# Pairing a minibinder with a strand of ribosomal protein uS5

An exposed β-strand poses a mixed chemical problem. Its backbone offers hydrogen bonds to almost any partner strand, so recognition also depends on the surrounding side chains, which here included arginines, lysines and nonpolar groups. The target was bacterial uS5, a protein of the small ribosomal subunit. All structures and binding effects described here were predicted, and none were measured.

Target sequence: MDRLITVNRCAKVTKGGRTFGFNAIVAVGDQNGRVGIGLGKATELPESIRKATENARKTMIKVPLVDNRTLPHLIIGNYGAGKVLLRPASPGTGVIAGSAVRAIMECAGVKDVLTKAQGSNNPHNVTKATMSGLRDLITIDHVSSVRRKIVAERSKANG

Starting binder, 92 residues: GYADEEEINFTVDVNALLGKENLDFDTFKKTAEEIMSGIMKKYGPKLSPEMKEDVVEDVVEFMRSLKKVLGFKDDEEENEEMKEALRKIANQ

Predicted complex (target, then binder):
Amino acid sequence: MDRLITVNRCAKVTKGGRTFGFNAIVAVGDQNGRVGIGLGKATELPESIRKATENARKTMIKVPLVDNRTLPHLIIGNYGAGKVLLRPASPGTGVIAGSAVRAIMECAGVKDVLTKAQGSNNPHNVTKATMSGLRDLITIDHVSSVRRKIVAERSKANG
Amino acid sequence: GYADEEEINFTVDVNALLGKENLDFDTFKKTAEEIMSGIMKKYGPKLSPEMKEDVVEDVVEFMRSLKKVLGFKDDEEENEEMKEALRKIANQ
């Protein structure tokens, strides 16, 4: 799944003409816990999107989903002036988010989540803040795996 | 007076556009008008009439590129209607 989140147009206008460029922000994901974002710059919109998509695929992270639908715990992601609250939600809640955060959640396969942009509404900062929060999530399965290794080591020592 | 040059930036929330049930020409036109209104509010006093026309053409070209990427057909009548709507905003 690829989602074009935003396009920024930068144009320099003079009395004799104009020059311009595009910045695109793209989210990619497998709807099964893997999600990435990318920024692409080019003079043509399709090329900026291609670059953003390529970069997003190189930076994918694994989000530890609970029941393939929600987050394991509350977290706040920060980037620059961006600050995004991400909260687990019960089945049937849906994705309660602004459009940039929603795109990331949908690409990641999050079905139920409550979010709040608490800082800058700049899409660049919001998307990066969201990814920062997702990257730092801690899973119960990780804790359980560590406990199982400890128990196994005790069994060897006793046996 | 007018500036000799101006750096103009605008951003489109593409997910907000795709979330609308009826993504059609009226939606693209409204988006272009909102972009143009924002540009005029921020930069308008500094823009000469010639520069305003360049901005109108730039916004139309941007919308054509965006429509192409989103899989919509290019339609010259729609482009001209959009251009005229943006000119009205630029000359308010």

In the starting model, binder strand 1 paired with the target from Val7 to Val13. Binder helix 1 began beside target Ile5 and Ser99, while helix 3 stretched from target Val13 to Leu45. Each trial was compared with the reference, meaning the best design so far, initially this one.

## 1. F10E

F10E probably left the binder holding the target far less tightly. Binder Phe10, in strand 1, had lain against target Arg9 and hydrogen-bonded to its backbone. Glutamate might seem a natural partner for arginine, but the variant could not be placed reliably on the target. A plausible inference is that this position needed nonpolar surface more than an opposite charge.

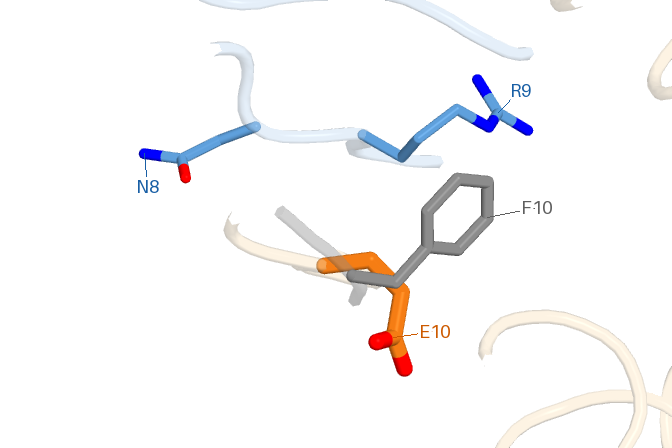
F10E beside target Asn8 and Arg9, with the old side chain gray, the new one orange and target residues blue. Dashes in these pictures mark polar contacts in a single prediction; the text goes by what most predictions agree on, which may be fewer bonds.

## 2. D58L and F62D

Together, D58L and F62D in binder helix 3 were predicted to disfavor binding. Asp58 had formed salt bridges with target Arg9 and Arg18, while Phe62 had covered target Val7, Arg9 and Phe22. No dependable complex emerged. Removing a matched charge and putting a charge on a largely nonpolar patch could each have been costly.

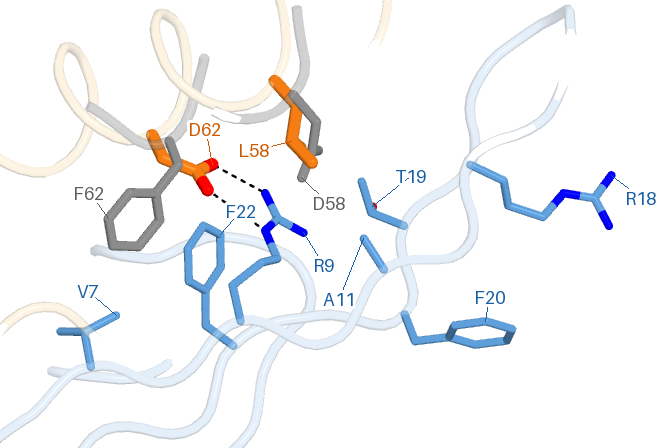
D58L and F62D near target Val7, Arg9, Arg18 and Phe22.

## 3. M51Y and D58E

Once M51Y and D58E were introduced, predicted binding became weaker. In helix 3, binder Met51 had touched target Val13. Tyrosine brought a rigid ring there, while glutamate kept the charge at 58 but lengthened the side chain facing the target arginines. Either might have spoiled the fit, although the new geometry was too uncertain to tell.

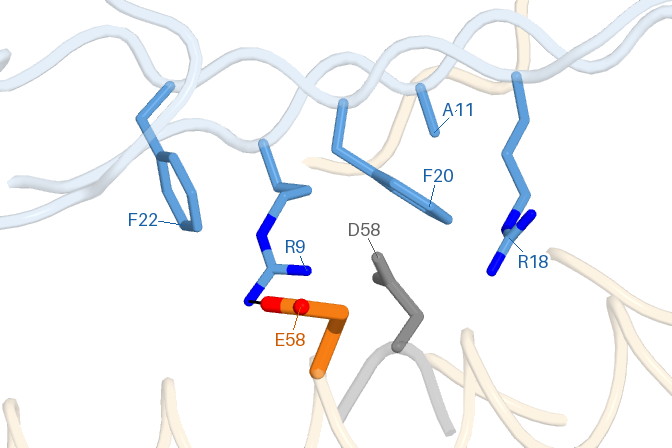
D58E among target Arg9, Ala11, Arg18, Phe20 and Phe22.

## 4. N9L

The N9L mutant looked like a wash in the predictions. Binder Asn9, in strand 1, had rested on target Cys10. Leucine instead met target Arg9, Ala11 and Phe20, with a backbone hydrogen bond to Arg9. Its neighbours gained contacts too, but binder Glu5 lost its salt bridge to target Lys12, and binder Glu6 its backbone bond to target Val13. Gains and losses may have cancelled, and the substitution was not kept.

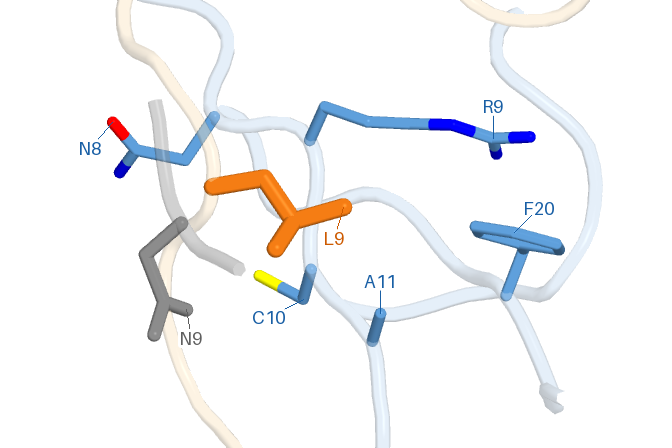
N9L alongside target Arg9, Cys10, Ala11 and Phe20.

## 5. F10V

F10V left the design an about equally good binder, as computed. Valine, a good strand former, preserved the backbone bond to target Arg9 but gave up the packing against it. Binder Asp58 now leaned on that arginine, while losing its salt bridge to target Arg18. An aromatic ring thus seemed dispensable at position 10, and the reference stayed unchanged.

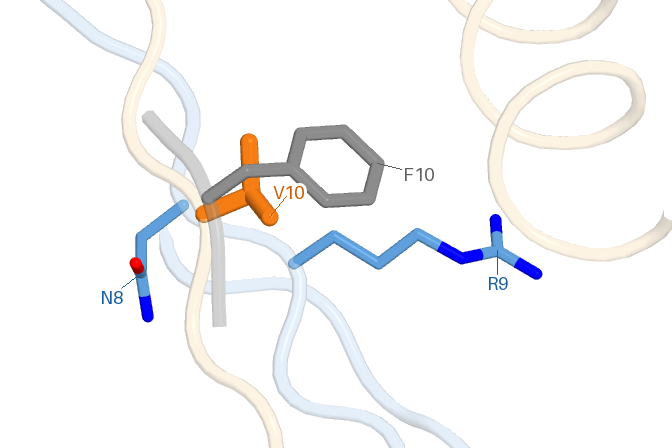
F10V next to target Asn8 and Arg9.

## 6. T11W and V69L

With T11W and V69L, the binder was expected to hold the target less tightly. Binder Thr11 in strand 1 had contacted target Thr6, and binder Val69 in helix 3 had nestled against target Leu45, Pro46 and Ile49. Both substitutions added bulk, so crowding was possible, but no trustworthy structure was available to locate it.

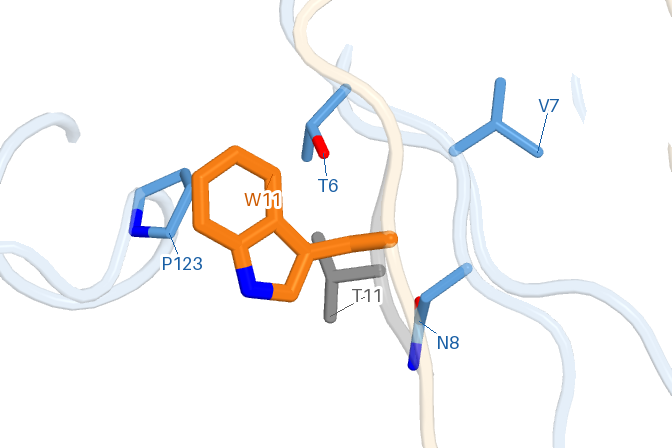
T11W near target Thr6, Val7, Asn8 and Pro123.

## 7. E6Y and T11K

Within the binder's pairing strand, E6Y and T11K disfavored modelled binding. Glu6 had bonded to the backbone of target Val13, and Thr11 had sat against target Thr6. The variant's placement was unresolved. Both pairs that replaced Thr11 fared poorly, hinting that a small, β-branched residue suited that position, though neither isolated it.

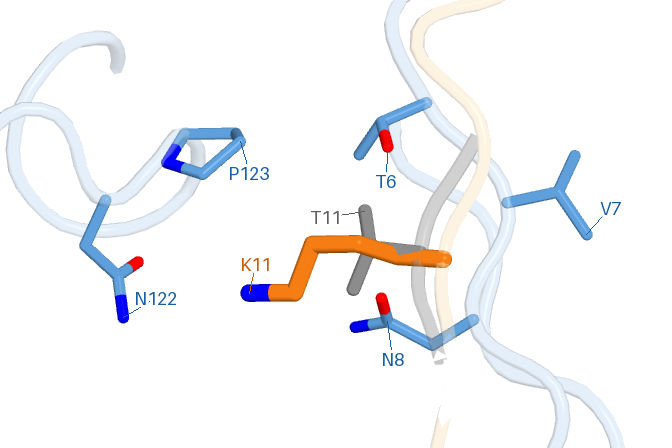
T11K with target Thr6, Asn8, Asn122 and Pro123.

## 8. V55S

Once V55S was made, the design became a weaker binder in the calculations. Binder Val55, in helix 3, had made a nonpolar contact with target Val13. Serine is smaller, polar and readily hydrated, so it presumably covered that side chain less well. This remained an inference, since no clear binding arrangement was found.

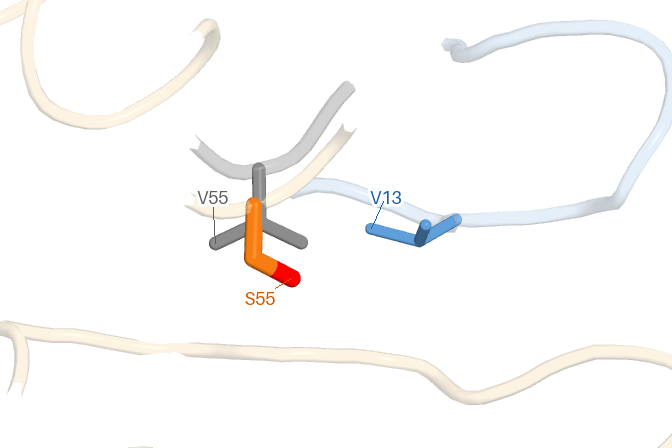
V55S beside target Val13.

## 9. I8V and F10L

The I8V and F10L double mutant looked like a step backward in predicted binding. Binder Ile8 and Phe10 had paired through their backbones with target Ala11 and Arg9, respectively. Both replacements were nonpolar but smaller, and the complex could not be modelled with confidence. Because valine alone had been tolerated at 10, loss of the ring was an insufficient explanation.

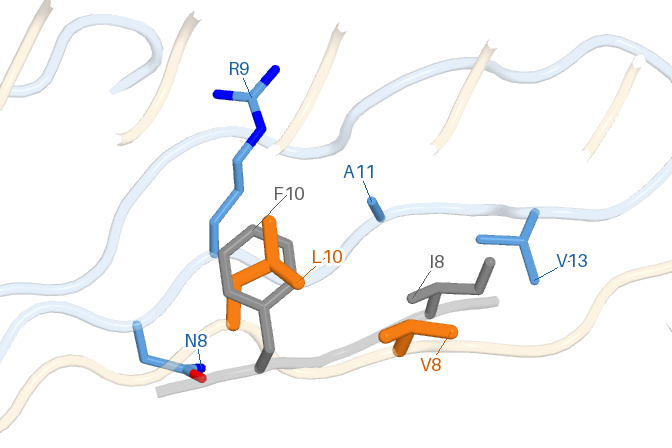
I8V and F10L along target Asn8, Arg9, Ala11 and Val13.

## 10. V14L

V14L left the design a weaker predicted binder. At the start of helix 1, binder Val14 had fitted against target Leu4, Ile5 and Thr6 and bonded to the Ile5 backbone. Leucine's longer side chain may have prevented so close an approach, although its own contacts could not be established.

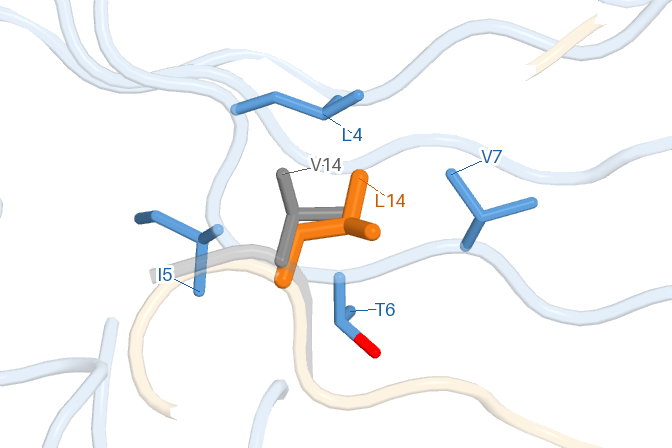
V14L against target Leu4, Ile5, Thr6 and Val7.

## 11. F10G and F62L

F10G with F62L probably left the binder attached far less tightly, according to the prediction. Both binder rings had touched target Arg9, and Phe62 had also reached target Val7 and Phe22. Glycine removes a side chain and makes a strand more flexible, while leucine offers less surface than phenylalanine. Either could have contributed, and the variant had no well-defined position on the target.

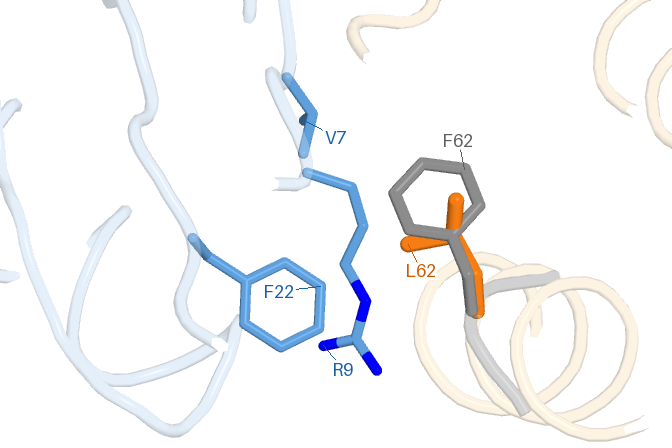
F62L near target Val7, Arg9 and Phe22, with the variant laid onto the earlier design's pose.

## 12. N15M and D54L

N15M and D54L, within the binding region, were computed to favor binding. In helix 1, binder Asn15 had touched only target Ser99. Methionine also reached target Arg3 and Ala103 and made a backbone bond to target Ile5. In helix 3, binder Asp54 had only grazed the target, whereas leucine settled on target Val13. Added nonpolar contact at either site could explain the gain, and the pair was carried forward in the new reference.

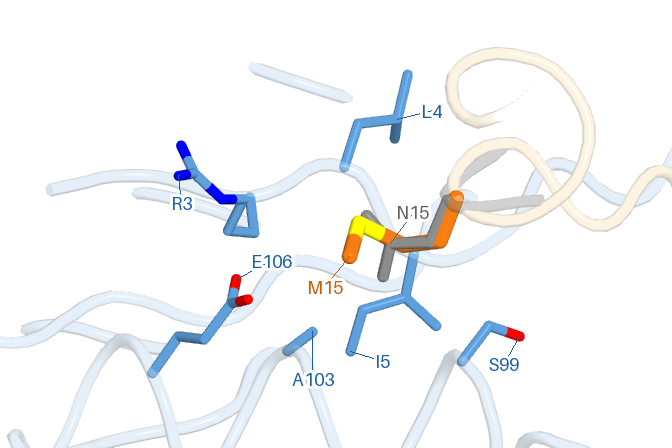
N15M among target Arg3, Ile5, Ser99 and Ala103.

## 13. F10M

Once F10M was added, the design became a far tighter binder in the prediction. Like phenylalanine, binder Met10 lay against target Arg9 and bonded to its backbone, though a hydrogen bond to target Asn8 now came from binder Asn9 instead. Binder Val14 gained contact with target Val7, and binder Asp58 packed against target Arg9. Meanwhile, binder Thr11 left target Thr6, and binder Met15 lost its backbone bond in this model.

A flexible nonpolar side chain may have let the strands settle together better, but these modest shifts did not explain so large a gain. This variant became the reference.

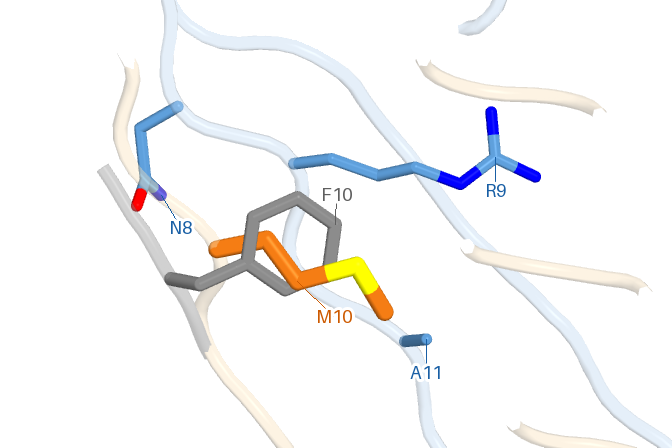
F10M beside target Asn8, Arg9 and Ala11.

## 14. E6V and I39A

The E6V and I39A mutant looked like an improvement in computed binding. Binder Val6 kept the backbone bond to target Val13, and position 39, in binder helix 2, had no lasting target contact before or after. Binder Glu5 lost its salt bridge to target Lys12, and binder Val55 its contact with target Val13, so the contacts did not account for the result. Valine's preference for strands or alanine's for helices might have helped. Both substitutions joined the reference.

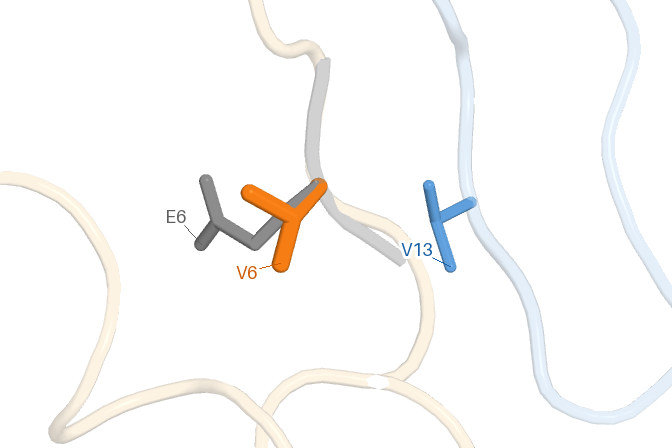
E6V next to target Val13.

## 15. E5M

E5M left predicted binding about as strong as before. Binder Glu5, in the loop before strand 1, had touched target Thr14, and methionine reached target Lys12 as well. Extra contact at this edge of the interface apparently counted for little, and Glu5 was retained.

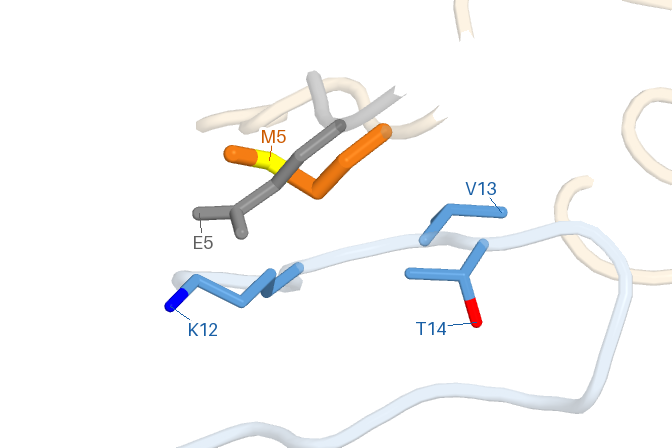
E5M near target Lys12, Val13 and Thr14.

## 16. V6I and D58N

V6I with D58N probably loosened the binder's modelled hold on the target. Binder Ile6 maintained the backbone bond to target Val13. Neutral Asn58, however, lost the salt bridges to target Arg9 and Arg18 and only brushed the surface, while contacts along strand 1 were both gained and lost. The missing charge was the likelier cause, though it was not tested alone. Neither substitution was kept.

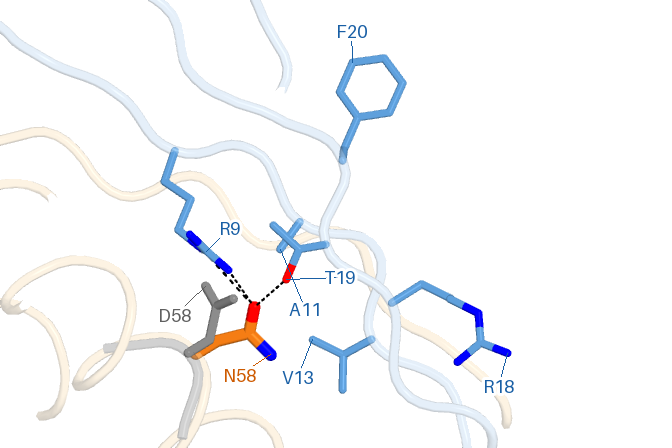
D58N among target Arg9, Ala11, Val13, Arg18 and Thr19.

## What the target wants from a binder

The best design came from trial 14. It carried E6V, F10M, N15M, I39A and D54L, and was predicted to bind far better than the start.

Final sequence: GYADEVEINMTVDVMALLGKENLDFDTFKKTAEEIMSGAMKKYGPKLSPEMKELVVEDVVEFMRSLKKVLGFKDDEEENEEMKEALRKIANQ

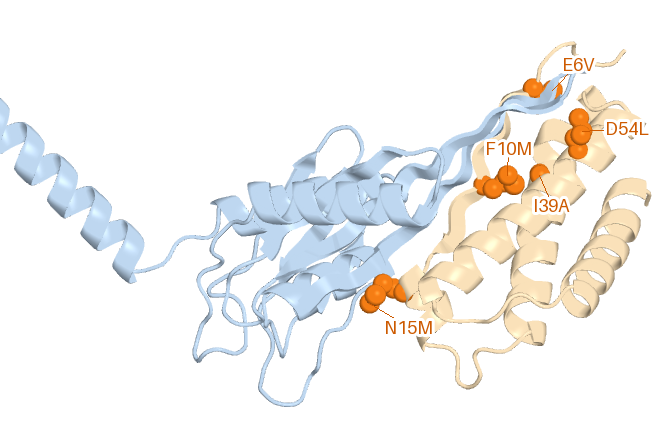
The whole final complex, with the target pale blue, the binder pale orange and side chains that differ from the start as orange spheres.

The predictions favored backbone pairing from binder positions 6, 8, 10, 12 and 14 to target Val13, Ala11, Arg9, Val7 and Ile5. Binder position 10 did best with methionine, tolerated phenylalanine or valine, and fared badly with glutamate. Valine was preferred to leucine at 14 and to serine at 55.

Other preferences rested on paired substitutions and were less certain. The favored binder placed Met15 against the target helix bearing Ser99 and Ala103, Met51 and Leu54 on target Val13, and Asp58 beside target Arg9 and Arg18. Its Phe62 covered target Val7 and Phe22, and its Val69 met target Leu45, Pro46 and Ile49. It also had Val6 and Thr11 in the strand and Ala39 away from the interface.

Overall, the predictions argued against putting charged or polar groups at the nonpolar contacts, glycine in the pairing strand, extra bulk at binder positions 11, 14 and 69, or a replacement for Asp58.